Designing a nanobody against Q9FT69

The surface this nanobody covers on its target, the protein with UniProt accession Q9FT69, includes a helix bearing both greasy and polar side chains, a short strand, and neighboring loops, one of which presents a leucine.

Target sequence: LSTWVAHKDCLVLAATGSGKSLCFQIPALLTGKVVVVISPLISLMHDQCLKLSRHKVSACFLGSGQLDNCIEEKAMQGMYQIIYVCPETVVRLIKPLQKLAKTHGIALFAIDEAHCVSKWGHDFRPHYRKLSVLRENFCASNLEFLEYDVPIMALTATATVNVQEDILESLHLSKET

Starting nanobody: QLQLVETGGGLVKPGGSLRLSCVVSGFTFSHYAMAWVRQAPGKELEWVSGISPSGGRIYYKDSVKGRFTISTDNAKNTLYLQMSSLKPEDTAVYYCARYSRDWYKTMFDYWGQGTQVTVSS

Every structure and every verdict on binding here comes from computation, not from experiment. Numbering runs sequentially along each chain, without an antibody scheme. Residues belong to the binder unless marked as the target's, and each mutant is made from, and compared with, the best design so far.

Problem. In CDR3, Tyr104 rests against target Ser58 and Met79, while Lys105 grazes target Ser53. Assess whether Tyr104Thr with Lys105Glu is likely to gain or lose affinity.

Solution. It is predicted to lose a little, so the starting design stays. Thr104 meets target Met79 and Tyr80, and Glu105 still grazes target Ser53. Either the lost ring or the reversed charge could be responsible.

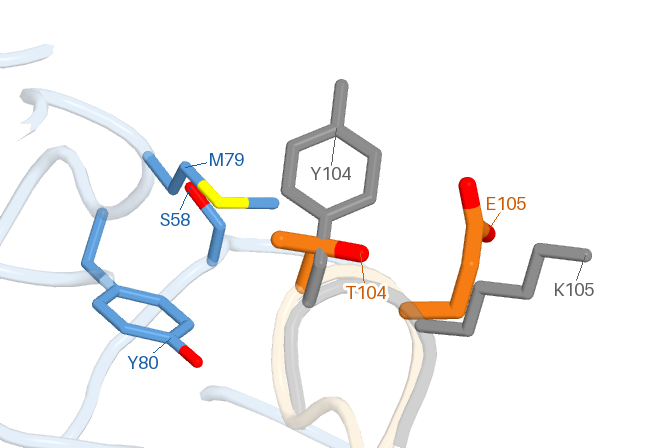
Tyr104Thr and Lys105Glu with target Ser58, Met79 and Tyr80, showing old side chains in gray, new ones in orange and target residues in blue. Here and below, any dashes link polar atoms that lie close in one sampled model; the text counts only contacts that most of the models share.

Problem. Ala33 in CDR1 touches target Leu67, and Tyr104 lies against target Ser58 and Met79. Would Ala33Pro with Tyr104Thr make the binder better?

Solution. Probably, yes: a slight gain is predicted, and both substitutions carry forward. Pro33 keeps the leucine contact, and Thr104 again meets target Met79 and Tyr80. Since both mutants share Thr104, their difference presumably comes from adding proline, keeping Lys105, or both.

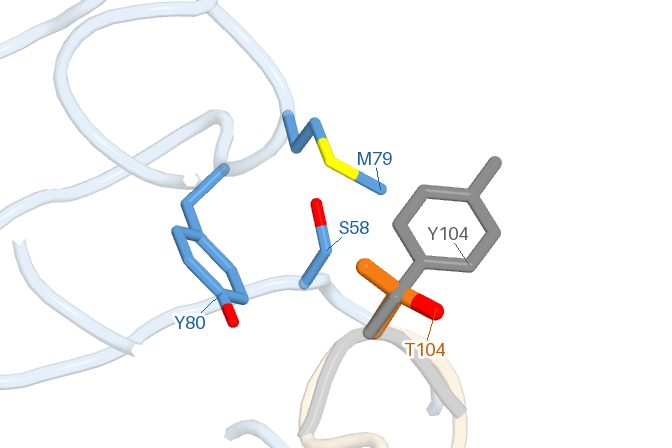
Tyr104Thr with target Ser58, Met79 and Tyr80.

Problem. In CDR2, Ile51 brushes target Leu67, while Arg57 lies against that leucine and hydrogen-bonds to the backbone of target Gln66 and Leu67. Phe108 in CDR3 covers target Leu50. Would Ile51Trp, Arg57Val and Phe108Ile strengthen the binder's grip?

Solution. No, the predicted grip is far weaker, and the mutant is dropped. It has no reliable modelled pose from which to read contacts. Valine cannot make arginine's side-chain hydrogen bonds, and tryptophan may crowd the binder's fold, but no single substitution can be blamed.

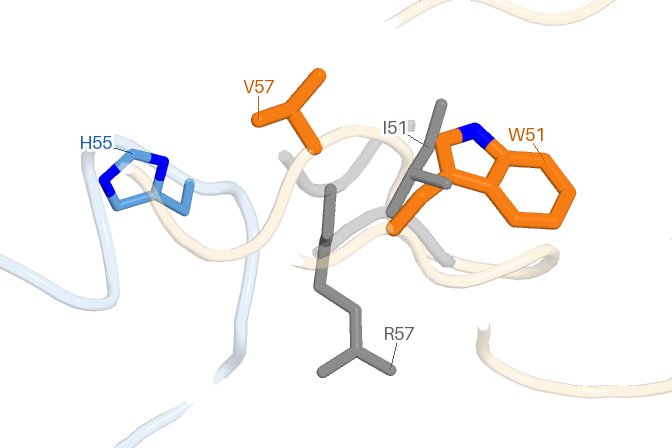
Arg57Val and Ile51Trp with target His55, the old binder overlaid on the new pose.

Problem. Pro33 touches target Leu67, and Phe108 sits on the target helix at Leu50. Is a mutant with Pro33Ala and Phe108Met likely to gain or lose affinity?

Solution. Likely neither; predicted affinity holds, and neither substitution is kept. Both nonpolar replacements retain their leucine partners, which may explain the tolerance. Elsewhere, Trp47 loses its hydrogen bond to target His46, Arg101 its backbone hydrogen bond to target Lys74, and Tyr59 its contact with target Ile42, at no evident net cost.

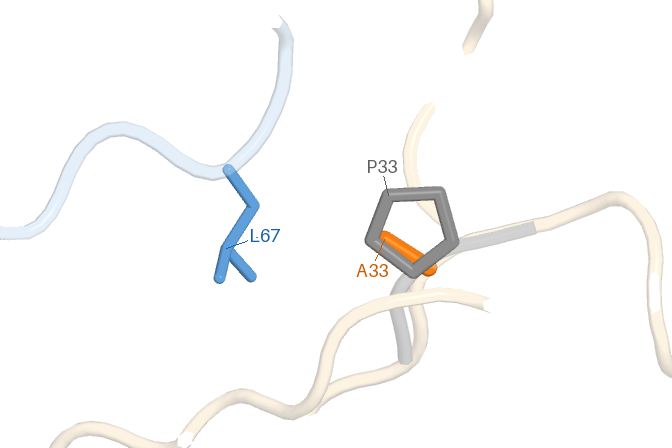
Pro33Ala with target Leu67.

Problem. His31 in CDR1 has no lasting target contact, Pro33 touches target Leu67, and Arg101 in CDR3 makes a backbone hydrogen bond to target Lys74. Would His31Trp, Pro33Ala and Arg101Lys improve the binder?

Solution. Probably not; the prediction looks unchanged, and the best design so far stands. Ala33 keeps the leucine contact, while Lys101 only skims target Asp68 and Lys74. Trp31 finds no steady partner, so its large ring probably has nothing to add.

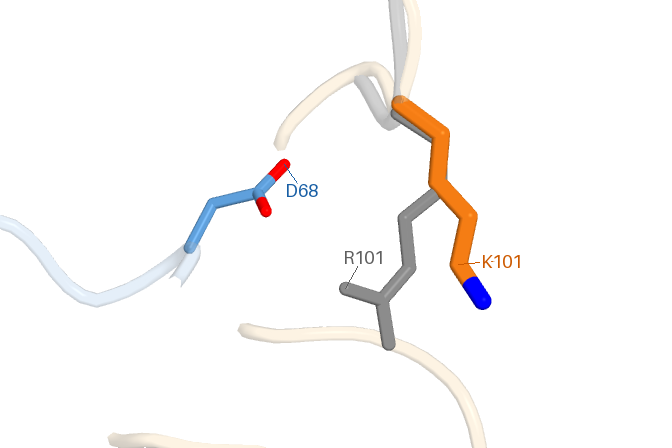
Arg101Lys with target Asp68.

Problem. Pro33 contacts target Leu67, Arg98 in CDR3 has no consistent target partner, and Lys105 grazes target Ser53. Would Pro33Ala, Arg98Lys and Lys105Arg tighten the grip?

Solution. No, the modelled grip weakens, and none is kept. The contacts at all three positions are as before, so they do not explain the loss. Because Pro33Ala also appears in neutral mutants, suspicion leans toward the CDR3 substitutions, perhaps through an effect on loop shape.

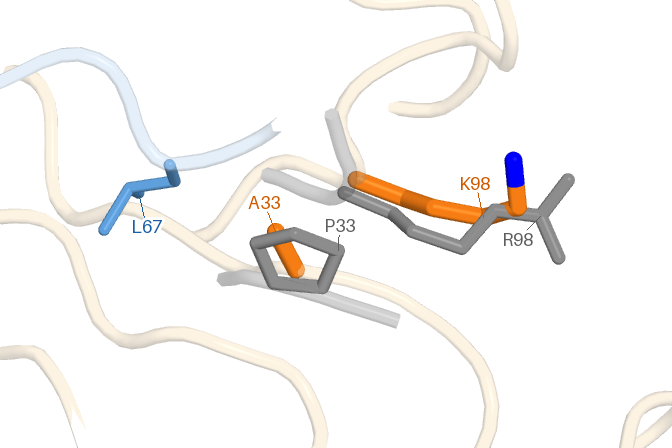
Pro33Ala and Arg98Lys with target Leu67.

Problem. His31 lacks a steady contact, Pro33 rests on target Leu67, and Gly50 in CDR2 just reaches that leucine. Arg101 bonds through its backbone to target Lys74, and Lys105 brushes target Ser53. Assess whether His31Ser, Pro33Asn, Gly50Thr, Arg101Lys and Lys105Arg together are likely to gain or lose affinity.

Solution. They are predicted to gain affinity, and all five carry forward. Asn33 and Thr50 both lie against target Leu67, Lys101 skims target Asp68 and Lys74, and Ser31 and Arg105 have no steady partners. Hydrogen bonds from Trp47 to target His46 and from Arg57 to the target Leu67 backbone disappear, and Lys61 eases off target Ser43. Fuller enclosure of the leucine may help, but the credit belongs to the group.

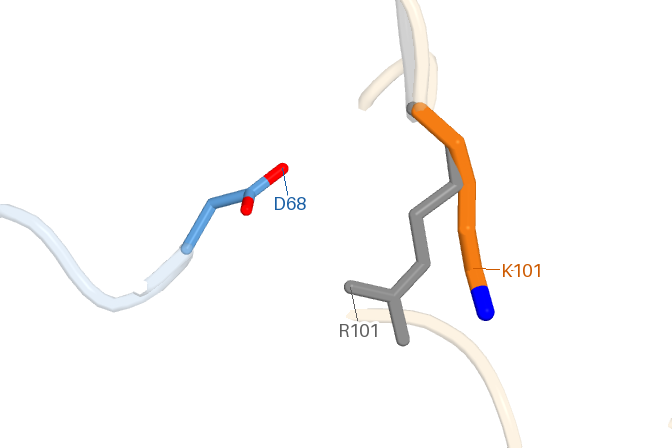
Arg101Lys beside target Asp68.

Problem. Thr50 presses on target Leu67, Lys101 skims target Asp68 and Lys74, and Arg105 has no stable contact. Would Thr50Ser, Lys101Arg and Arg105Lys make a better binder?

Solution. Probably not; the computed result is about the same, and nothing is adopted. Ser50 only brushes target His46 and Leu67, while Arg101 and Lys105 behave like their predecessors. Arg57 regains its bond to the target Leu67 backbone, possibly offsetting the loss of threonine's methyl group.

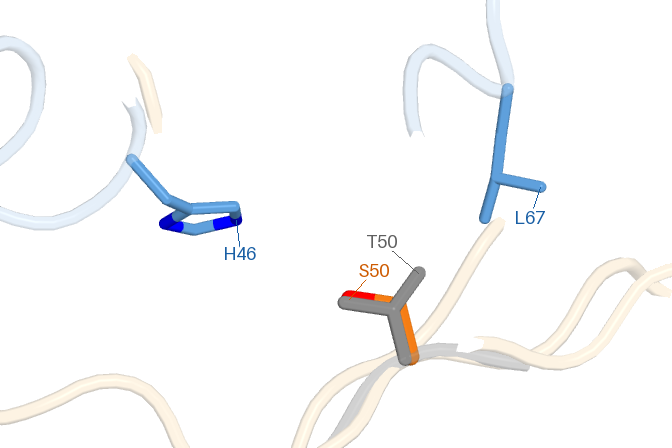
Thr50Ser with target His46 and Leu67.

Problem. Thr50 contacts target Leu67, whereas Ser54 in CDR2 and Lys65 in the framework have no regular target partners. Would Thr50Ser, Ser54Lys and Lys65Gln strengthen the grip?

Solution. No, predicted binding stays roughly where it was, and the mutant is set aside. Ser50 again touches lightly and Arg57 again recovers its bond, while Trp47 loses contact with target Ile42. Lys54 and Gln65 do not engage the target, which probably makes their changes in charge unimportant.

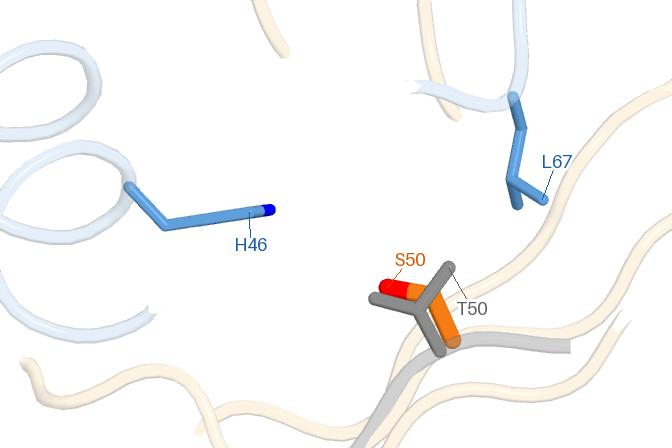
Thr50Ser beside target His46 and Leu67.

Problem. Thr50 lies against target Leu67, Ser52 in CDR2 grazes it, and Ser54 has no steady partner. Framework Lys61 just reaches target Ser43 and Asp47. Are Thr50Ser, Ser52Asn, Ser54Lys and Lys61Arg likely to raise or lower affinity?

Solution. A slight rise is predicted, and all four carry forward. Arg61 settles against target Ser43 and forms a salt bridge with target Asp47, and Arg57 regains its bond to the target Leu67 backbone. Ser50 and Asn52 touch only lightly, and Lys54 remains unengaged. The salt bridge is a tempting explanation, but this mutant does not isolate it.

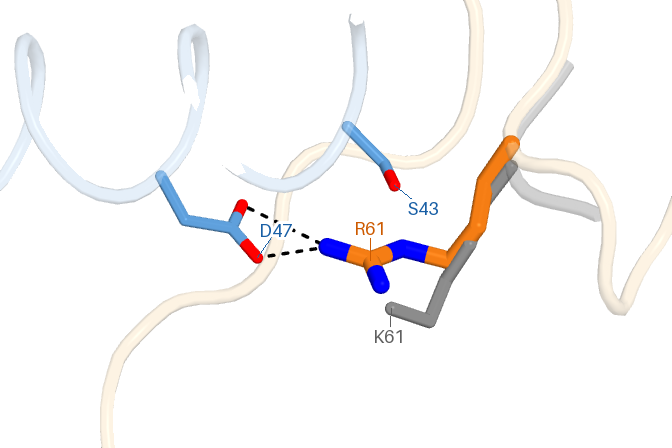
Lys61Arg with target Ser43 and Asp47.

Problem. Arg61 touches target Ser43 and pairs with target Asp47. Would Arg61Lys alone make the binder better?

Solution. Probably not; it looks unchanged in the prediction, so Arg61 stays. Lys61 keeps the serine contact without the salt bridge. Tyr59 also loses its packing and hydrogen bond with target Ser64, and Lys101 its backbone bond to target Lys74. The bridge thus seems dispensable, and the preceding gain may owe more to Asn52 or to the combination.

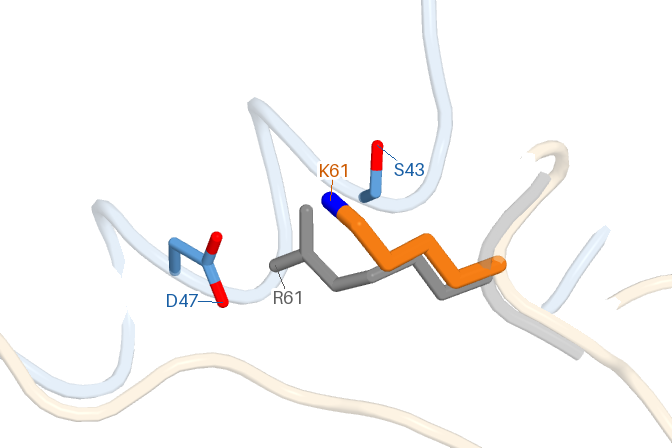
Arg61Lys with target Ser43 and Asp47.

Problem. Ser50 makes only glancing contact with target His46 and Leu67. Would Ser50Asn strengthen how the binder grips the target?

Solution. Yes, predicted binding strengthens slightly, and Asn50 is kept. It hydrogen-bonds to the backbone of target Gly65 and rests against target Leu67. The longer amide side chain probably spans a gap that serine cannot, outweighing the loss of Tyr59's bond to the target Ser64 backbone and Trp103's contact with target Gln66.

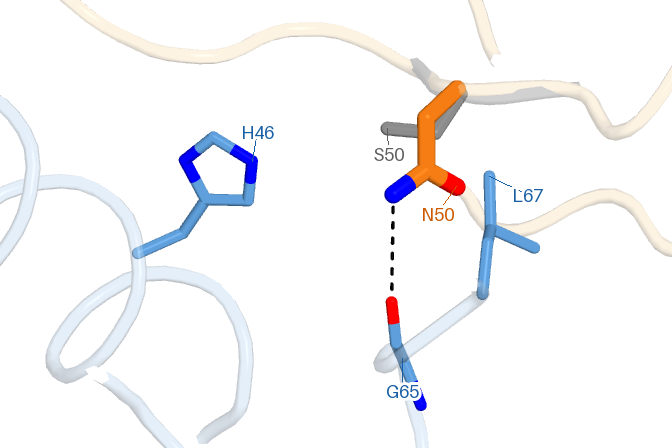
Ser50Asn with target His46, Gly65 and Leu67.

Problem. Arg57 lies along target Leu67 and bonds to the backbone of target Gln66 and Leu67. Assess whether Arg57Tyr is likely to gain or lose affinity.

Solution. Likely neither; affinity is expected to hold, and Arg57 remains. Tyr57 loses those bonds and scarcely reaches target Leu67, but Asn33 now bonds to that leucine's backbone and Asn52 closes against it. These neighbors may compensate. Framework Glu46 also comes near the like-charged target Asp47.

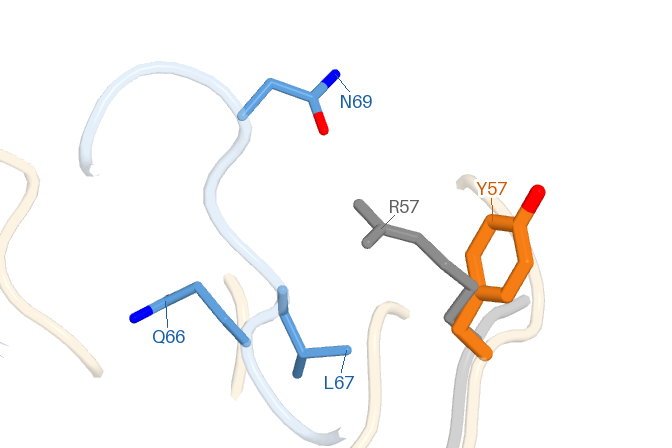
Arg57Tyr with target Gln66, Leu67 and Asn69.

Problem. Asn50 bonds to target Gly65 and touches target Leu67. Met107 in CDR3 nestles among target His46, Cys49, Leu50 and Phe61, its backbone bonded to target Ser53. Would Asn50Tyr with Met107Ser improve the binder?

Solution. Probably not; the prediction is far worse, with no trustworthy pose, and both are discarded. Serine may leave methionine's largely hydrophobic niche empty, and tyrosine may be too bulky where glycine, serine, threonine and asparagine fit. The two effects cannot be separated.

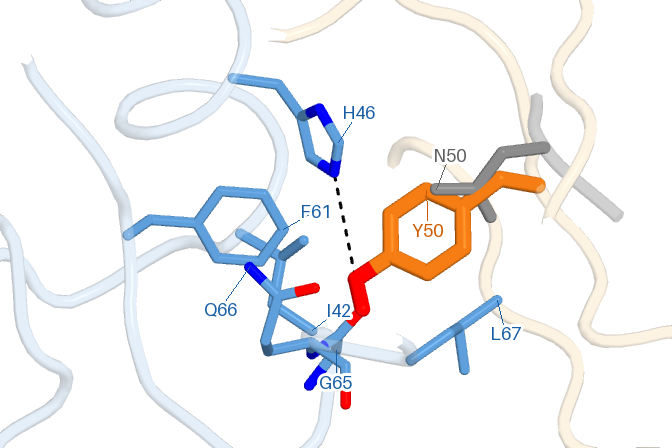
Asn50Tyr with target Ile42, His46, Phe61, Gly65, Gln66 and Leu67.

Problem. Neither Lys54 in CDR2 nor Arg105 in CDR3 holds a steady target contact. Would Lys54Ser with Arg105Lys tighten the grip?

Solution. No, computed binding stays about level, and neither is adopted. Ser54 and Lys105 are equally unengaged, suggesting that these positions lie outside the working interface.

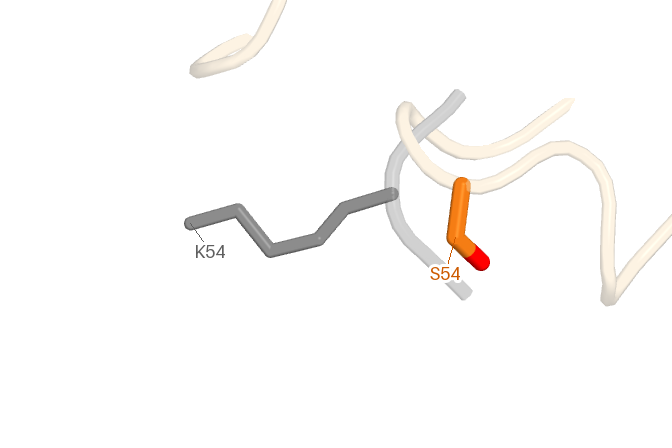
Lys54Ser, with no target residue near enough to draw.

The best design overall is the one produced by Ser50Asn, and it is predicted to be far better than the start, with a confidently modelled interface. It carries His31Ser, Ala33Asn, Gly50Asn, Ser52Asn, Ser54Lys, Lys61Arg, Arg101Lys, Tyr104Thr and Lys105Arg.

Final nanobody: QLQLVETGGGLVKPGGSLRLSCVVSGFTFSSYNMAWVRQAPGKELEWVSNINPKGGRIYYRDSVKGRFTISTDNAKNTLYLQMSSLKPEDTAVYYCARYSKDWTRTMFDYWGQGTQVTVSS

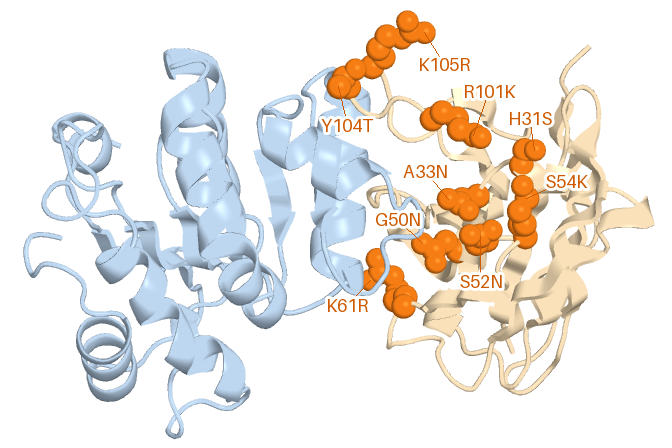
The whole final complex, with the target in pale blue, the binder in pale orange and side chains that differ from the start as orange spheres.

The predictions favor a binder that surrounds target Leu67 and offers hydrogen bonds to the backbone of its loop. Asn33, Asn50, Arg57 and Tyr59 share this work, and the clearest single preference, though slight, is for asparagine over serine at position 50. Position 57 accepts arginine or tyrosine, and position 61 arginine or lysine.

Along the target helix, the favored designs keep large nonpolar or aromatic side chains at Leu45, Trp47, Met107, Phe108 and Trp111, with methionine also tolerated at 108. Tyr99 and Thr106 hydrogen-bond to target His46 and Ser53, respectively. Trp103 covers target Cys60, Phe61, Ile71 and Tyr80, and Thr104 meets target Met79 and Tyr80. Most of these binder positions are never varied, so their importance is inferred from contacts.

The predictions give little reason to work on positions 31, 54 or 65. Above all, they disfavor combinations that put a bulky ring at position 50 or 51 while shortening well-connected side chains such as Met107 or Arg57.